# Designing a minibinder against cytokinin riboside 5'-monophosphate phosphoribohydrolase

The target is cytokinin riboside 5'-monophosphate phosphoribohydrolase from Phycisphaerae.

Target sequence: MKSIGVYCASSQNLEPCFHDAAKVIGRELATKNLSLVYGGGCIGLMGEVATVAAEHGGEVVGVITHKLVAHEQANEKCDELIVVDTMQERRTLMMQRSDGFIVLPGGIGTYEEFFEVLVGRQLGDHTKPIGIVNVDGYFDPLLAMLEHGIERNFMRPALRQLMFIDQCPDAVLDYVASGATDQPSPEDILPMHGTGPSPN

Starting binder sequence: MSEEIQKAFNELQRYVNSGGEDVLDNFSSEELRSLFQRLKELMVKAMDAGASEELKESINELAVEVFERMRRN

Structure prediction before any mutation:
């Protein structure tokens, strides 16, 4: 385990608990000598994770699109800042450069990033650990929707094995940094093998 | 105001163009870094003021050109 991708909000002026979680992740990545792979900007929680990681001597790798250089205030102080042409390339390169993933609270772009790495695990394109920092229950509605999909037989119960969820940033980082993964067999995870409603 | 932001951008664009084509190749690393910071600050003001998409795109395009030149120096 050498690098962790972090997905989170670009929005400003969030409740203190969201900022506190971002600071913990930034500091702990540096303390564990793990490189941060992130969106490359200076705004929101994204910028805060990168700033705190750098302040504690951590390596910071940013990936940003040409279109967002000024909008997200590209962080020229990154140890490496990679500029790509499309959001798809940005997501792909962030995934390729990361040995595991942490999802902090964020908006729709964060949800897109999370689901892309989750689908990749479901399909077996990768076996990298995925952690969700459920600060103050922020993700409860999204997790309830996933559970609802399992109950209605749109997704297999083994999907639950693909992510670790905790409200504590330290617990999530410890899980992802361990590199341990329970990869279900294709028989257990892919929809074509389901035979009926999931038991609860 | 969006008009003030447009004027500030036009002044930066004229500054960049004052030496003819490819003027950015003649900027020192310090000048490029200063210009890049000014463009990022201008974008923040443009977003806060609700400036047009055209103006924001223009600011960003110049910022990208400056940044690419910073990476060569």
């Amino acid at each position: 385990m050498k690098s962790i991708g972090v997905y989170c909000a670009s929005s400003q002026n969030l409740e203190p608990c969201f900022h506190d979680a971002a600071k913990v992740i930034g500091r702990e990545l540096a303390t564990k000598n793990l490189s941060l792979v992130y969106g490359g900007g200076c705004i929101g929680l994204m910028g805060e994770v990168a700033t705190v990681a750098a302040e504690h001597g951590g390596e910071v790798v940013g990936v940003i699109t040409h279109k967002l250089v000024a909008h997200e205030q590209a962080n020229e102080k990154c140890d490496e800042l990679i500029v790509v042409d499309t959001m798809q390339e940005r997501r792909t390169l962030m995934m390729q450069r990361s040995d595991g993933f942490i999802v902090l609270p964020g908006g729709i772009g964060t949800y897109e990033e999370f689901f892309e790495v989750l689908v990749g695990r479901q399909l077996g394109d990768h076996t990298k650990p995925i952690g969700i920092v459920n600060v103050d229950g922020y993700f409860d509605p999204l997790l309830a929707m996933l559970e609802h999909g399992i109950e209605r037989n749109f997704m297999r119960p083994a999907l639950r094995q693909l992510m670790f969820i905790d409200q504590c940033p330290d617990a999530v980082l410890d899980y992802v940094a361990s590199g341990a993964t329970d990869q279900p067999s294709p028989e257990d995870i892919l929809p074509m093998h389901g035979t009926g409603p999931s038991p609860n | 105001m969006s008009e003030e932001i447009q004027k500030a951008f036009n002044e930066l664009q004229r500054y960049v163009n004052s030496g003819g084509e490819d003027v950015l190749d003649n900027f020192s690393s310090e000048e490029l870094r200063s210009l890049f910071q000014r463009l990022k600050e201008l974008m923040v003001k443009a977003m806060d003021a609700g400036a047009s998409e055209e103006l924001k795109e223009s600011i960003n395009e110049l910022a990208v050109e400056v940044f690419e030149r910073m990476r060569r120096n």

All structures and binding effects described here are computed predictions rather than measurements.

## The helix 2 and helix 3 face

Problem: The starting binder is the first template, the design in which substitutions are made. What happens when it receives p.Met43Asn in helix 2 with p.Asn60Asp and p.Phe67His in helix 3?

Solution: This candidate is far less likely to bind, by the model. In the template, Met43 lies against target Ala70 and His71, Asn60 hydrogen-bonds to the target backbone, and Phe67 covers target Leu81 and Val83. The candidate has no reliable docked structure. Lost hydrophobic packing and a lost amide donor could both matter, but their effects cannot be separated.

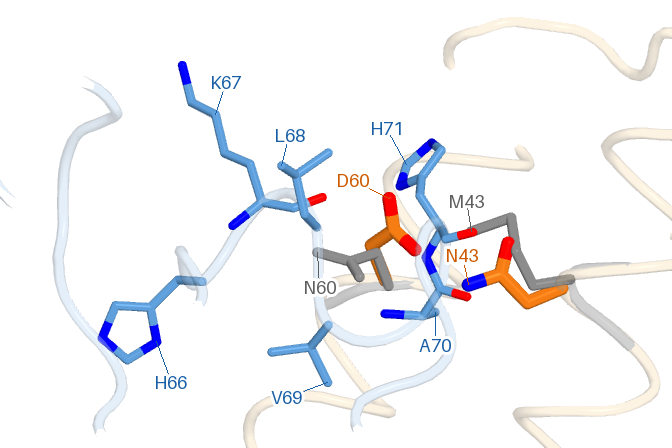
Binder p.Asn60Asp and p.Met43Asn are overlaid on the template's pose near target His66 to His71, with old side chains gray, new ones orange and target residues blue. The close-ups each come from a single predicted structure, whose polar contacts are dashed; some don't hold up in repeat predictions, and the text doesn't count them.

Problem: How does the binder fare with p.Phe36Leu in helix 2 plus p.Asn60Arg and p.Arg71Asp in helix 3?

Solution: The predicted effect is strongly negative. Template Phe36 rests on target Val69 and Glu76, while Arg71 only grazes target Leu81 and Val83. A long arginine may fit poorly where Asn60 meets the target backbone, although the new contacts are uncertain and no single substitution can be blamed.

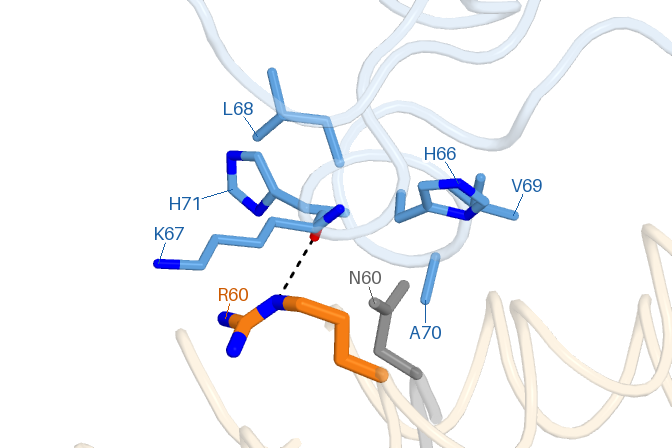
Binder p.Asn60Arg is shown with target His66 to His71.

Problem: What does p.Lys40Ile, in binder helix 2, do alone?

Solution: It is predicted to impair binding. Lys40 lies along target Gln73, hydrogen-bonds to the backbone of Ala74 and forms a salt bridge with Glu76. An isoleucine side chain can make neither polar interaction, a likely explanation, though the candidate cannot be placed with confidence.

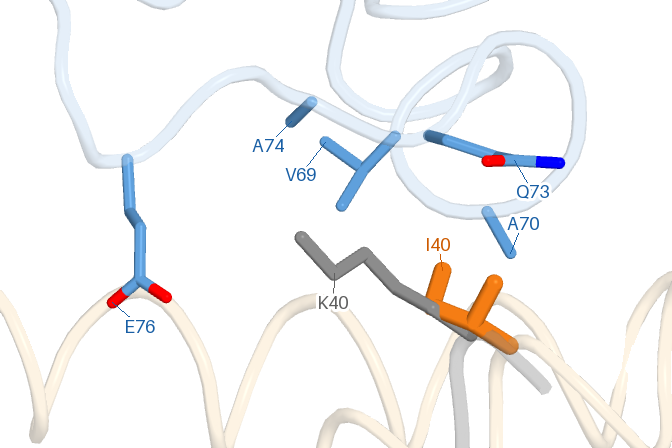
Binder p.Lys40Ile appears near target Gln73, Ala74 and Glu76.

Problem: What follows from reversing the charge at that position with p.Lys40Glu?

Solution: The candidate is expected to be a weaker binder. Its pose is unresolved, but glutamate cannot donate lysine's hydrogen bond and might repel target Glu76. Together, the two replacements suggest that the positively charged tip of binder Lys40 matters.

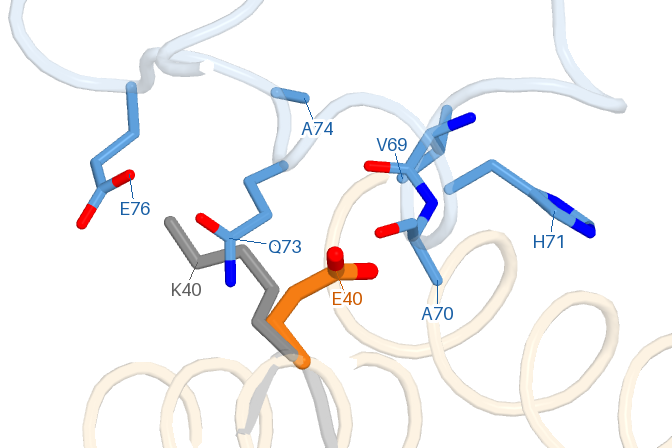
Binder p.Lys40Glu is overlaid on the template's pose beside target Gln73, Ala74 and Glu76.

Problem: What is the effect of shortening the next binder residue with p.Glu41Asp?

Solution: The substitution is predicted to be neutral and is not kept. Glu41 has no persistent target contact, and Asp41 only brushes target Gln73. A shorter side chain of the same charge probably changes little at the rim of the interface.

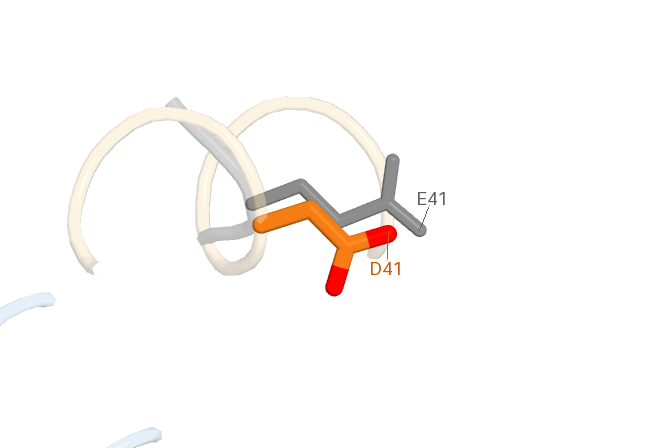
Binder p.Glu41Asp is shown with no target residue near enough to draw.

Problem: How does the binder respond to p.Val64Leu in helix 3?

Solution: By the model, it is less likely to bind. Val64 nestles against target His66 and Val69, whereas the leucine candidate has no dependable pose. Both side chains are hydrophobic, so the difficulty may lie in leucine's extra length or different branching.

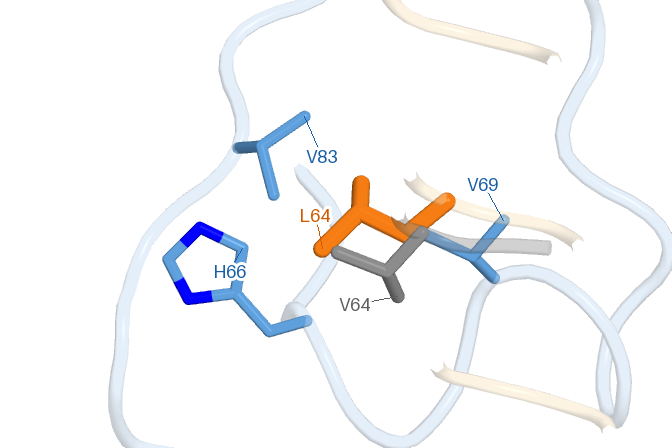
Binder p.Val64Leu is drawn with target His66, Val69 and Val83.

Problem: What happens with p.Asn60Leu, a turn earlier on the same binder helix?

Solution: It is predicted to be highly deleterious. Asn60 hydrogen-bonds to the backbone of target His66, Lys67, Val69 and Ala70, and sits against Ala70 and His71. Leucine is similar in size but has no amide, and its contacts cannot be assigned. This isolated substitution suggests that the hydrogen bonds anchor the binder to the target's short helix.

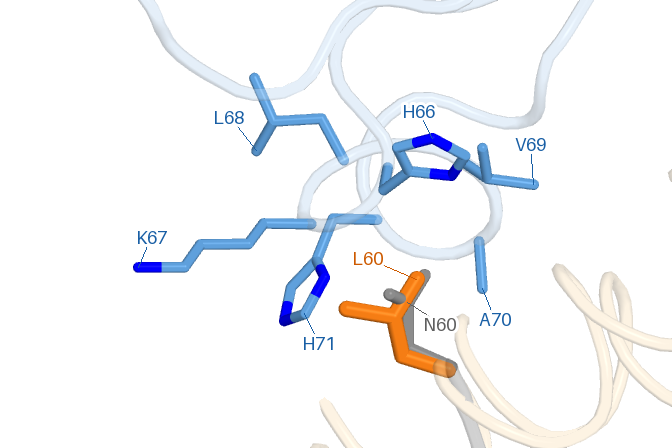
Binder p.Asn60Leu is overlaid on the template's pose next to target His66 to His71.

Problem: What does the charge reversal p.Glu68Lys do in binder helix 3?

Solution: Its predicted effect is negative. Glu68 only skims target His66 and Val83, and the lysine candidate lacks a trustworthy pose. Such light contacts do not explain the result.

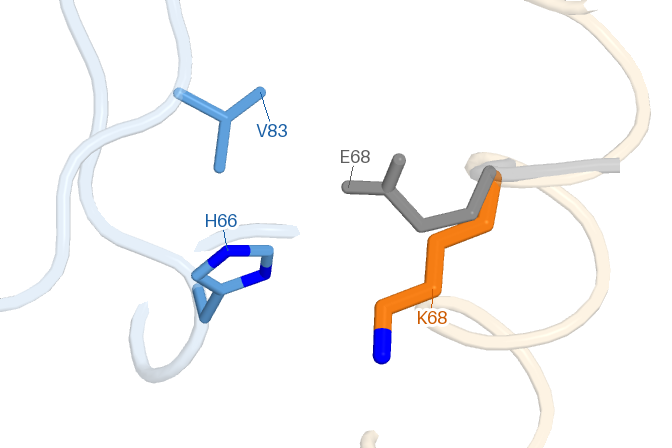
Binder p.Glu68Lys appears with target His66 and Val83.

## Hydrophobic side chains along the interface

Problem: How do p.Phe36Asp and p.Met47Gln in binder helix 2 combine with p.Phe67Tyr in helix 3?

Solution: A much weaker binder is expected. In the template, Phe36 meets target Val69 and Glu76, Met47 meets target His71, and Phe67 meets target Leu81 and Val83. Every replacement adds polarity, and Asp36 could repel target Glu76. With no settled pose and none of these substitutions tested alone, the cause remains open.

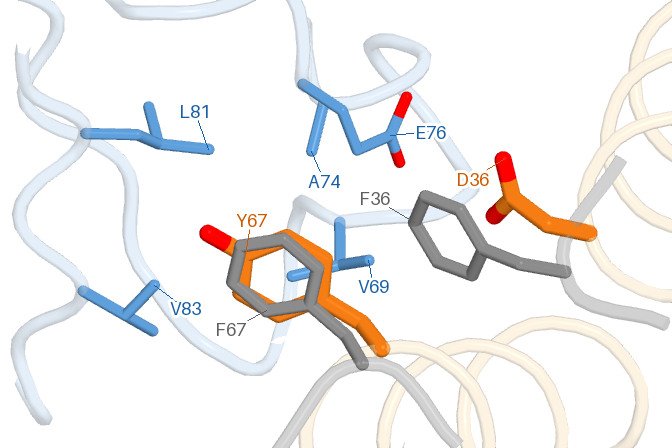
Binder p.Phe67Tyr and p.Phe36Asp are shown near target Val69, Glu76, Leu81 and Val83.

Problem: What comes of p.Val44Pro in binder helix 2?

Solution: Predicted binding is about unchanged, and the starting design remains the template. Val44 leans on target Gln73, which Pro44 hardly reaches, so this contact seems to contribute little. Proline often disturbs helices, but no clear penalty emerges here.

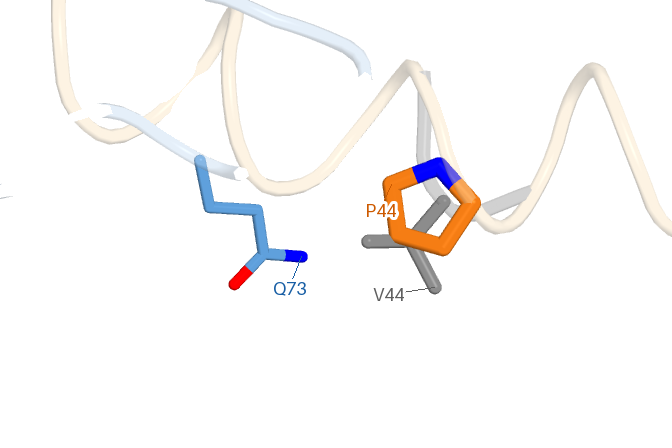
Binder p.Val44Pro is drawn beside target Gln73.

Problem: What does p.Phe67Leu do in binder helix 3?

Solution: It is predicted to improve binding greatly, and the candidate becomes the template. Phe67 contacts target Leu81 and Val83, whereas Leu67 contacts target Val69 and Leu81. The smaller, still hydrophobic side chain may fit better between the target's helix and strand. The earlier histidine and tyrosine came with other substitutions, so they say little about this position.

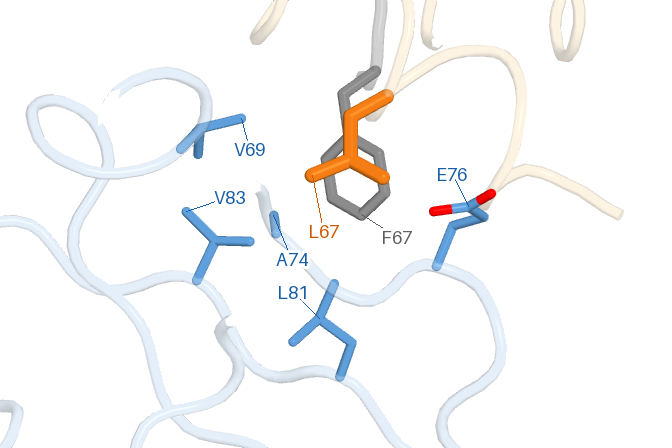
Binder p.Phe67Leu appears near target Val69, Leu81 and Val83.

Problem: With binder Leu67 in place, what is the effect of p.Met43Phe in helix 2?

Solution: The candidate is more likely to bind, by the model, and Phe43 is carried forward. Like methionine, it lies against target Ala70 and His71, but its rigid ring may offer a broader packing surface. Binder Glu68 also gains a hydrogen bond to target His66, so the benefit need not be purely local.

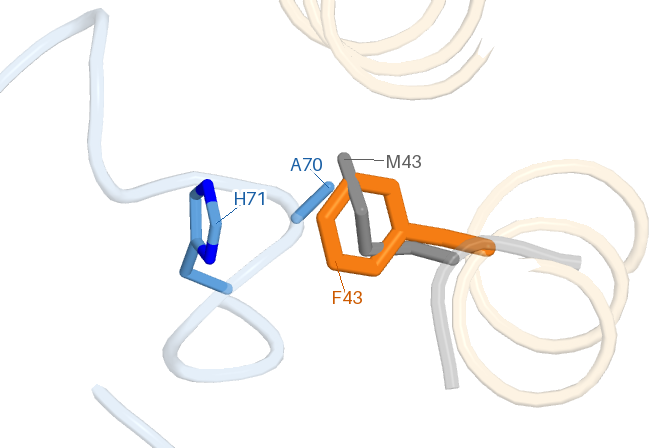
Binder p.Met43Phe is shown with target Ala70 and His71.

## The interface rim and outlying positions

Problem: What happens when the binder takes p.Val23Arg in a loop, p.Glu41Asp in helix 2 and p.Arg71Gln in helix 3?

Solution: The combination is predicted to be beneficial, and all three substitutions enter the template. Binder positions 23 and 41 have no lasting target contact before or after. Arg71, which by this stage hydrogen-bonds to the backbone of target Leu81 and rests on Val83, gives way to a glutamine that keeps only the hydrogen bond. These contacts do not account for the gain, and no substitution can take sole credit.

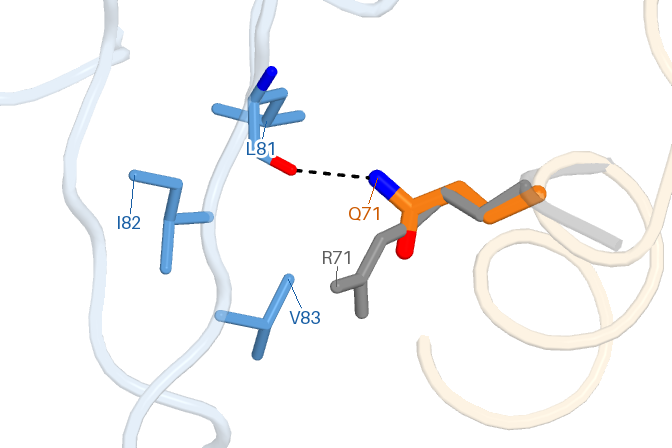
Binder p.Arg71Gln is drawn with target Leu81, Ile82 and Val83.

Problem: How does a candidate with p.Glu54Arg, p.Ser58Ala and p.Met70Ile, all in binder helix 3, compare?

Solution: It is about as likely to bind as the template, by the model, and is not adopted. Positions 54 and 58 make no steady target contact in either design. Met70 packs against target Glu76 while Ile70 does not, and the hydrogen bond from binder Glu68 to target His66 disappears.

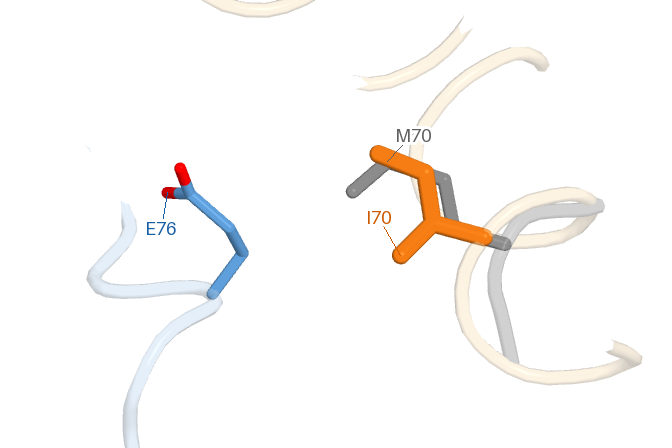
Binder p.Met70Ile, from the combined candidate, appears beside target Glu76.

Problem: What does p.Met70Ile do to the binder by itself?

Solution: The predicted effect is neutral, so Met70 stays. Contact with target Glu76 dwindles and binder Glu68 again loses its hydrogen bond, while binder Phe36 gains contact with target Ala74. These changes may offset one another, or each may be minor.

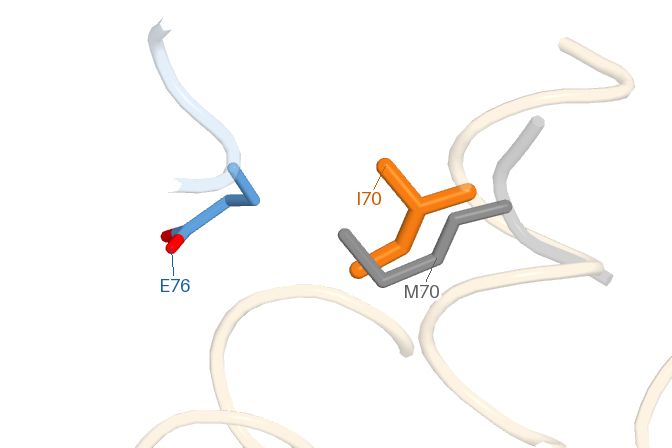
Binder p.Met70Ile alone is shown with target Glu76.

Problem: What follows from p.Glu11Ala in binder helix 1?

Solution: It is predicted to impair binding severely. Neither Glu11 nor Ala11 holds a stable contact with the target, so the interface offers no explanation. An effect on the binder's own fold is possible but unproven.

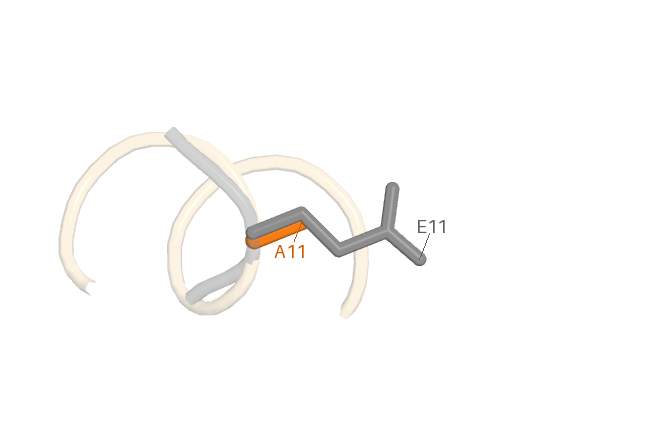
Binder p.Glu11Ala is shown with no target residue close enough to include.

## Contacts with the target's helix and loop

Problem: How does the binder fare with p.Phe36Asp and p.Lys40Tyr in helix 2 plus p.Asn60Tyr in helix 3?

Solution: It is expected to be a far weaker binder, and the template stands. There, Phe36 covers target Val69 and Glu76, Lys40 makes polar bonds with target Gln73, Ala74 and Glu76, and Asn60 hydrogen-bonds to the backbone of target His66 and Ala70. No convincing pose emerges for the candidate. An acid and two bulky rings probably disrupt this arrangement, though their individual shares are unknown.

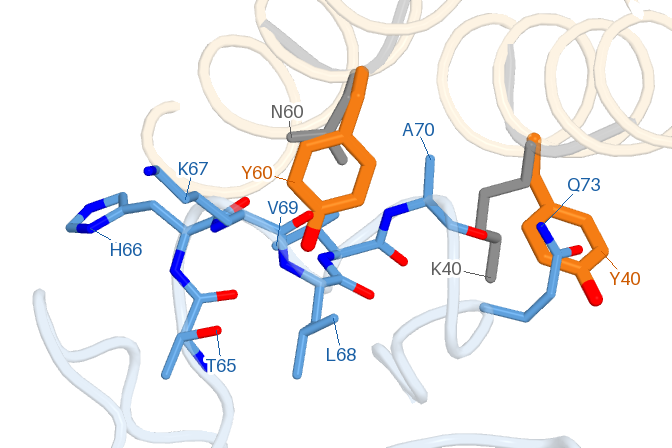
Binder p.Lys40Tyr and p.Asn60Tyr are overlaid on the template's pose near target Thr65 to Ala70 and Gln73.

## The whole interface

The best design carries p.Val23Arg, p.Glu41Asp, p.Met43Phe, p.Phe67Leu and p.Arg71Gln. It is expected to be a far stronger binder than the starting design, and its interface is predicted with confidence.

Final binder sequence: MSEEIQKAFNELQRYVNSGGEDRLDNFSSEELRSLFQRLKDLFVKAMDAGASEELKESINELAVEVLERMQRN

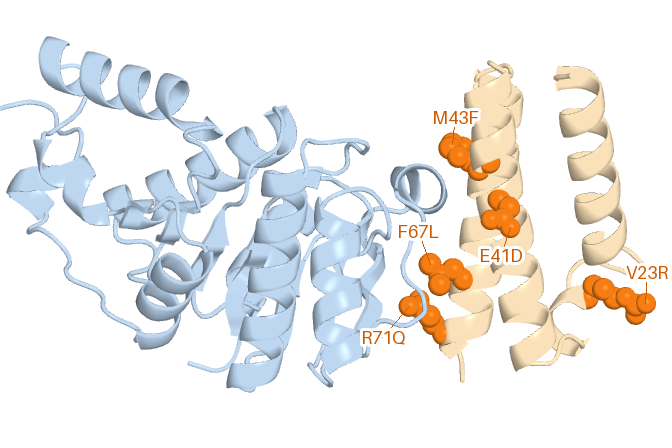
The final complex shows the target in pale blue and the binder in pale orange, with side chains that differ from the start as orange spheres.

The predictions favor a binder that keeps its polar anchors: the small amide of Asn60 against the backbone of the target's helix, and the positive Lys40 against the target loop bearing Gln73, Ala74 and Glu76.

Around them, the predictions favor hydrophobic side chains of particular shapes: leucine at binder position 67 against target Val69 and Leu81, phenylalanine at 43 against target Ala70 and His71, and compact valine at 64 against target His66 and Val69. Binder Phe36 and Met47 add packing and Gln71 bonds to the backbone of target Leu81, although these positions were changed only in combinations. Binder positions 41, 44 and 70 tolerate the replacements tried.

The predictions argue against leucine at binder position 60 or 64 and isoleucine or glutamate at 40. Less certainly, they disfavor charged or bulky residues at 60 and polar ones at 36, 43, 47 and 67. They also favor keeping binder Glu11 and Glu68, whose importance the contacts alone do not reveal.